# Shaping a minibinder for the strands of an Sm-like protein

The target is a putative snRNP Sm-like protein: MDQARPLDALNRGRDKRVIIDLKNSKQFIGTLKAFDIHINTVLEDAEERVDGEAKRKLGTVFIRGDTIVSISLEK

The starting design is a 90-residue minibinder: SNSPISMFKELIRKGVTATIFYESEETGEIPPLRFERKSKDTLIVLKREDGKPELSVEVPVSEVLKQNNLTDLVAFIEGELKKNGKVVPQ

Predicted structure:
Amino acid sequence: MDQARPLDALNRGRDKRVIIDLKNSKQFIGTLKAFDIHINTVLEDAEERVDGEAKRKLGTVFIRGDTIVSISLEK
Amino acid sequence: SNSPISMFKELIRKGVTATIFYESEETGEIPPLRFERKSKDTLIVLKREDGKPELSVEVPVSEVLKQNNLTDLVAFIEGELKKNGKVVPQ
Repeated sequence: MDQARPLDALNRGRDKRVIIDLKNSKQFIGTLKAFDIHINTVLEDAEERVDGEAKRKLGTVFIRGDTIVSISLEK
Repeated sequence: SNSPISMFKELIRKGVTATIFYESEETGEIPPLRFERKSKDTLIVLKREDGKPELSVEVPVSEVLKQNNLTDLVAFIEGELKKNGKVVPQ
């Protein structure tokens, strides 16, 4: 019954700024534009952060779901 | 327009730069693959892993558009890098 909760949370985040934490401690902040059932995600206007500091802007980023630790709203 | 692979293909058709982060099974790293349009028929794909020289490979747009999911796309690019990859000058 609760297996759809991650996708429900992602739907609420569509078109909003999100923070994605990866297994390698890399962090991306961007606008959530697309995702699938495997949690593969697409961010627009994405920014890479290293150690909490903005490092560079990457534009559109595609992230394999199996690299993701967490997805949260920036605001 | 709906799925990650379909949105990726739309960007490629439009000539828009896109980056894929994936976990390399061989190394366990999560390197970026950066796709840039070189011409109407050719993409340059760049891979940067920590501690390694940046690699590039040219691939046909048509071959990229044939891929049905991000996993197969990444596998195709990894194969091309292994066969034809070139070190990007520092």

The site lies mostly on the target's β-strands. The binder's first strand pairs with the backbone of target Phe62 and Arg64, while its first helix covers the Phe62 ring and a neighbouring patch around Phe35 and Val42. A binder loop reaches target Leu22, Lys23 and Asn24, and charged side chains dot the rim.

All structures and outcomes here come from model predictions, not from experiments. Each candidate is made from the current lead, the best design so far, and compared with it.

## The first strand and its surroundings

How does A18D change affinity for the target? It is predicted to lower it sharply. Binder Ala18, in the first strand, rests against target Phe62, and with aspartate there the binder has no reliable placement. Pressing a carboxylate against an aromatic ring probably strips it of water without offering a partner in return.

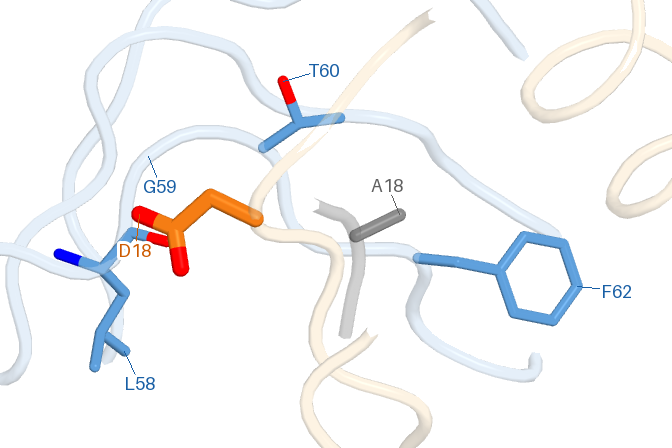
A18D near target Leu58, Gly59, Thr60 and Phe62, with the old side chain in gray, the new one in orange and target residues in blue. Each close-up shows one of several predicted models, with close polar atoms joined by dashes; a bond that most other predictions lack is treated as absent in the text.

Is binding worse or better with T19G? Worse, the model predicts. Binder Thr19 makes a backbone hydrogen bond with target Phe62, and the variant's position is uncertain. Glycine can make the same bond, so the likelier problem is that a flexible residue replaces one that favors a strand.

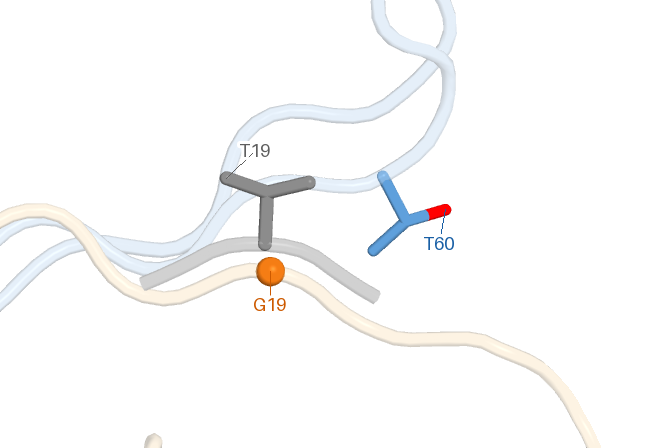
T19G beside target Thr60.

Does R48S outperform the current lead? No, it is expected to underperform. Binder Arg48, in the third strand, sits close to target Arg56, so removing its positive charge might seem helpful. Yet the serine variant cannot be placed with confidence, and the contacts do not explain the loss.

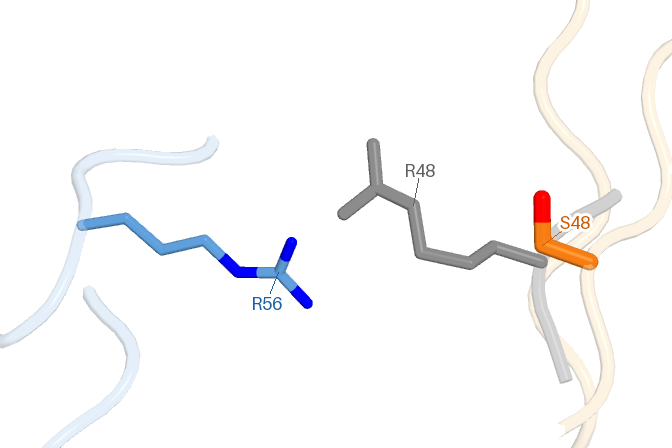
R48S with target Arg56.

## The loop and the strand leading into it

What does I30A mean for binding? Reduced binding, by prediction. Binder Ile30 lies in a loop against target Leu22, Lys23, Asn24 and Thr67. Alanine yields no dependable complex, plausibly because a methyl group fills too little of that space.

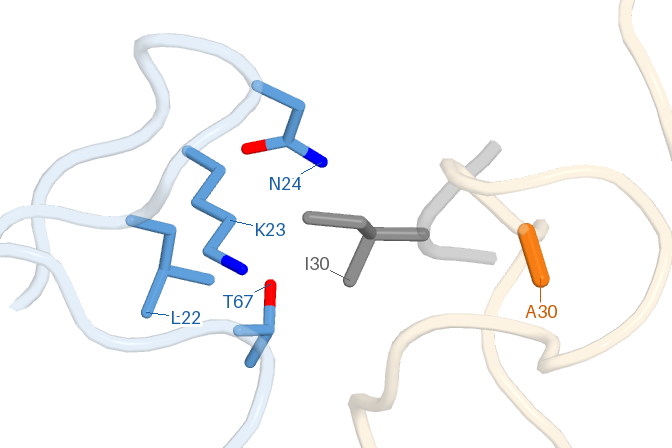
I30A among target Leu22, Lys23, Asn24 and Thr67.

How does the larger substitution I30Y affect affinity? Computed affinity falls. Isoleucine's fit against the patch around target Leu22 gives way to an uncertain binding mode. With both a smaller and a larger side chain losing, shape seems to matter more than bulk alone.

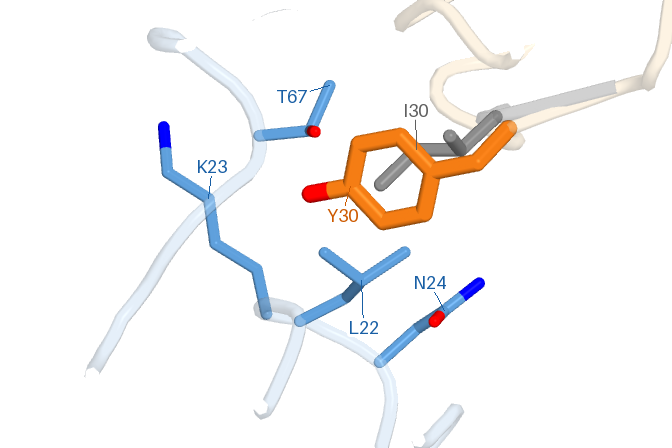
I30Y facing target Leu22, Lys23, Asn24 and Thr67.

Back on the strand, is binding better or worse with A18V? It is modelled as worse, though the drop is smaller than with aspartate. Valine keeps the position facing target Phe62 nonpolar, but no clear arrangement emerges. Together, the two mutations suggest a tight space that tolerates extra volume poorly and charge even less.

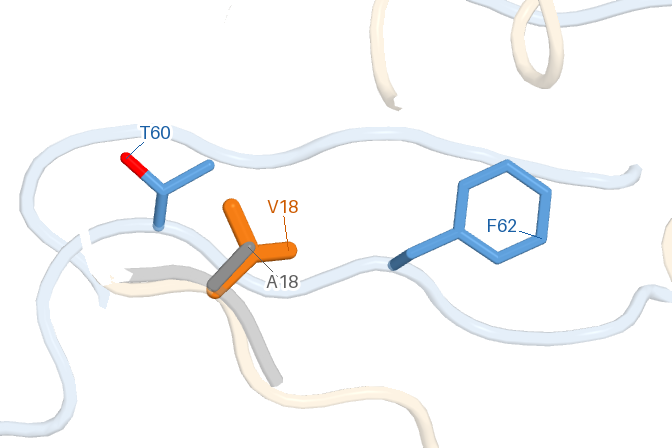
A18V next to target Thr60 and Phe62.

Is it fair to say that E23D beats the current lead? No, its predicted binding is weaker. Binder Glu23, in the loop, forms a salt bridge with target Lys23 while lying near the negative target Asp66. Aspartate loses the bridge and keeps the unfavorable neighbour, probably because it is one methylene too short.

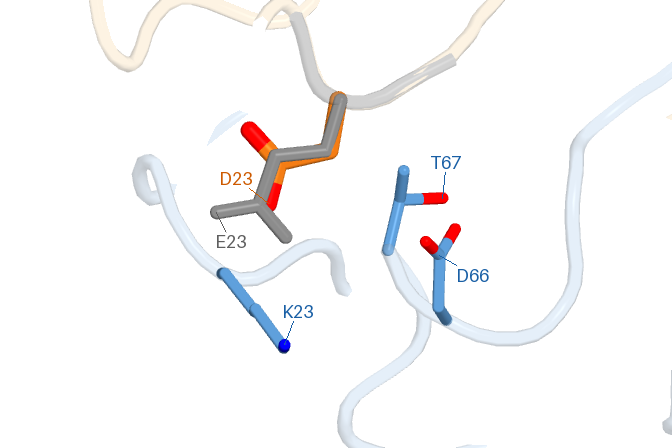
E23D with target Lys23, Asp66 and Thr67.

## The nonpolar contacts and their margins

What is the consequence of M7D? A large loss of predicted binding. Binder Met7 extends from the first helix onto target Lys33, Val42 and Phe62, whereas the aspartate variant finds no convincing fit. Even with a lysine nearby, this patch appears to need a nonpolar cover that a short, charged side chain cannot supply.

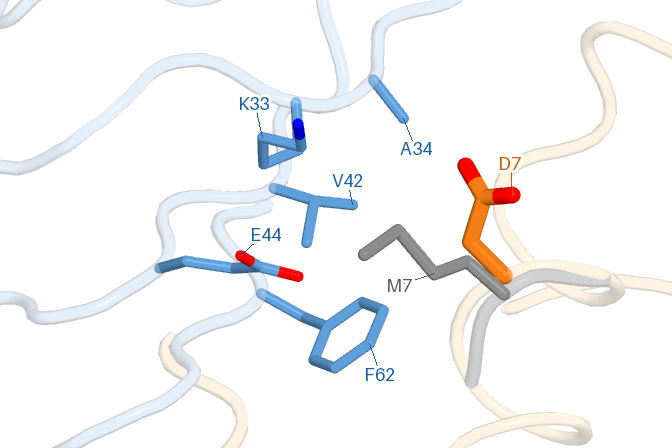
M7D laid onto the earlier design's pose, with target Lys33, Ala34, Val42, Glu44 and Phe62.

What does I20T do to affinity? The model expects a decrease. Binder Ile20, in the first strand, also touches target Phe62, and with threonine the complex is poorly defined. Threonine keeps the β-branch but is smaller and more polar, which may weaken packing against the ring or within the binder.

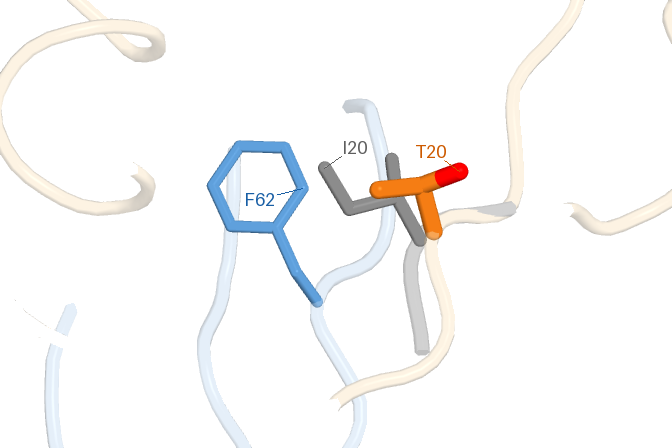
I20T beside target Phe62.

Is binding worse or better with I30L in the loop? Worse, according to the prediction. Leucine matches isoleucine in size and nonpolar character, yet gives no trustworthy counterpart to its contacts around target Leu22. Alanine, tyrosine and leucine all lack isoleucine's β-branch, which may be what fits the patch or steadies the loop.

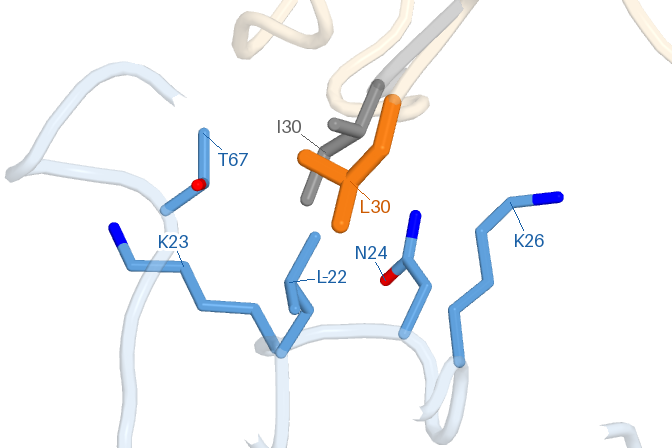
I30L among target Leu22, Lys23, Asn24, Lys26 and Thr67.

Does S3K bind better than the current lead? No, it is computed to fall short. Binder Ser3, just before the first helix, only grazes target Ala34, and the lysine variant's placement is unresolved. So slight a contact explains little, though serine often caps the start of a helix and may do so here.

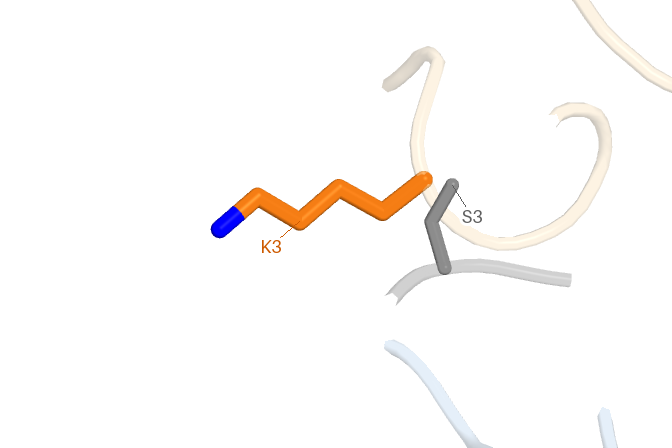
S3K laid onto the earlier design's pose, with no target residue close enough to be drawn.

## Around target Arg64

What does T71D mean for binding? Enhanced binding is predicted, and this candidate becomes the current lead. Binder Thr71, in the third helix, hardly reaches target Arg64, but aspartate forms a salt bridge with it. Neighbouring binder Leu70 also gains contact with target Phe62. Aspartate probably suits this position because an opposite charge is within reach.

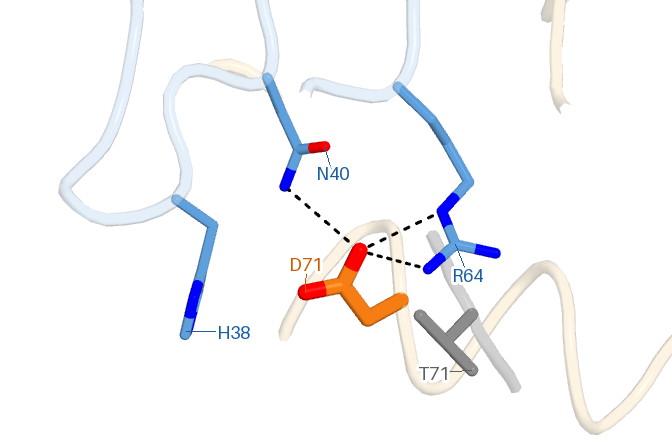
T71D with target His38, Asn40 and Arg64.

How does F21V change affinity? It raises the predicted affinity and joins T71D in the current lead. Binder Phe21 lies against target Phe28, Leu58 and Val61. Valine keeps Phe28, trades the other two for Ile63 and preserves the backbone hydrogen bonds to target Phe62 and Arg64.

The effects spread. Binder Thr19 adds a backbone hydrogen bond with target Thr60, binder Asp50 forms a salt bridge with target Lys26, and binder Ala18 settles back against target Phe62. Meanwhile, binder Pro4, Met7 and Ile20 lose contact with target Ala34, Lys33 and Phe62, respectively. A compact, strand-favoring side chain may let the two strands pair more fully.

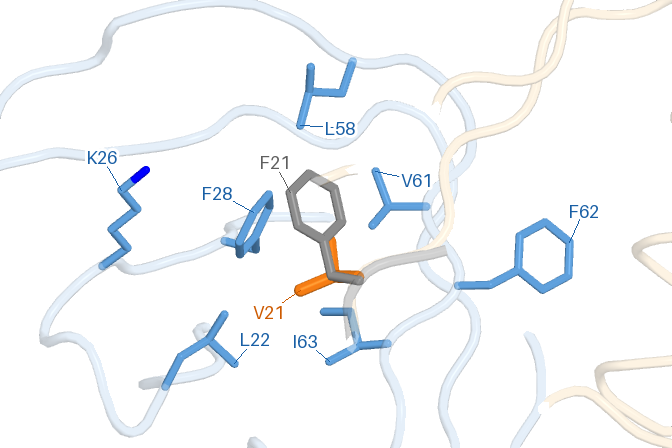
F21V with nearby target residues including Phe28, Leu58, Val61, Phe62 and Ile63.

## The first helix and the second strand

Is binding better or worse with F8D? Far worse, by prediction. Binder Phe8, in the first helix, meets target Phe62 ring to ring, and the aspartate variant has no well-supported position. As at binder positions 7 and 18, the likely cost is exchanging nonpolar packing for a charge beside that ring.

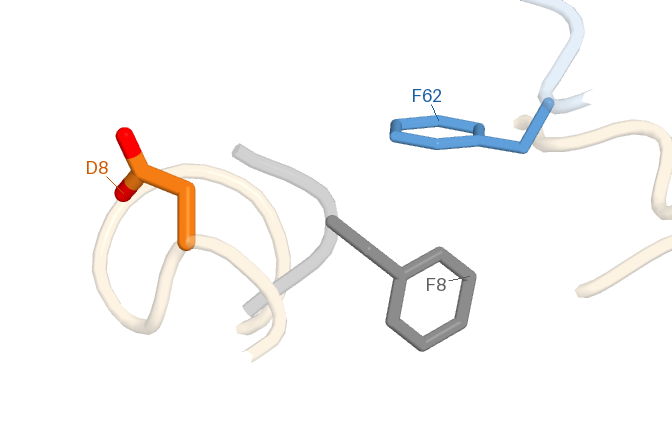
F8D laid onto the earlier design's pose, with target Phe62.

Does P32T outperform the current lead? Yes, it is predicted to bind far better, and the mutation is carried forward. Binder Pro32, in the second strand, only brushes target Arg56. Threonine hydrogen-bonds to that arginine, and binder Arg48 now lies against it too, despite their shared charge. Replacing proline also restores a backbone NH and may make the strand more regular, so the new bond need not account for the whole gain.

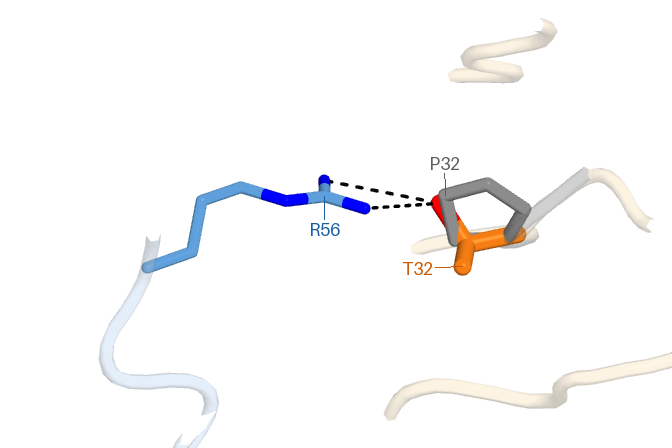
P32T beside target Arg56.

What is the consequence of L11V? Predicted binding is about the same, and the current lead keeps its leucine. Binder Leu11, in the first helix, rests on target Thr60 and Phe62, which the shorter valine scarcely reaches. Binder Ile30 also loses contact with target Leu22. These contacts appear to have some slack, at least while position 11 stays nonpolar.

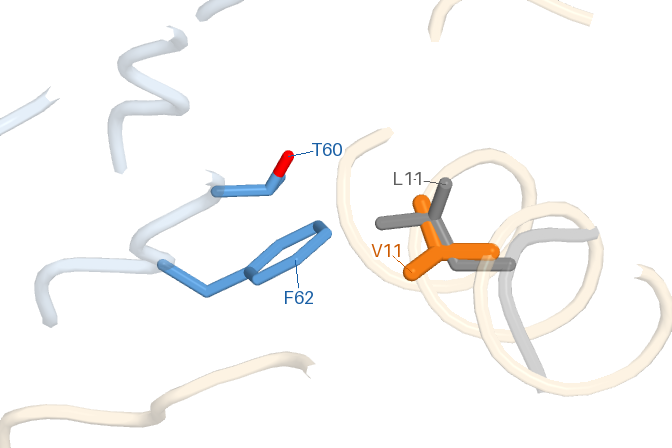
L11V near target Thr60 and Phe62.

## The whole interface

The best design overall is T71D+F21V+P32T, predicted to bind far better than the start: SNSPISMFKELIRKGVTATIVYESEETGEIPTLRFERKSKDTLIVLKREDGKPELSVEVPVSEVLKQNNLDDLVAFIEGELKKNGKVVPQ

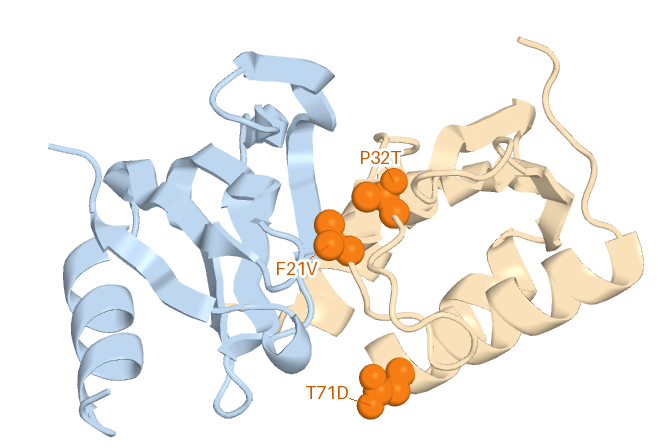
The final complex, with the target in pale blue, the binder in pale orange and the side chains that differ from the start as orange spheres.

The predictions favor a binder that pairs a strand with the backbone of target Thr60, Phe62 and Arg64 and surrounds the Phe62 ring with nonpolar side chains. On the binder, that means strand-friendly Thr19 and compact Val21 for the pairing, with Met7, Phe8 and a small Ala18 against the ring. Isoleucine is preferred to threonine at position 20 and to every alternative tried at position 30, while position 11 accepts leucine or valine.

At the rim, they favor polar partners for the target's positive charges: binder Glu23 for target Lys23, binder Asp71 for target Arg64 and binder Thr32 for target Arg56. Binder Asp50 also pairs with target Lys26, though no candidate tests it directly.

Above all, the predictions argue against aspartate at binder positions 7, 8 and 18, beside target Phe62. They also disfavor extra bulk at 18, glycine at 19, phenylalanine at 21, a shorter acid at 23 and proline at 32. Binder Ser3 and Arg48 fare better than the replacements tried, so a faint or seemingly awkward contact is not reason enough to change a residue.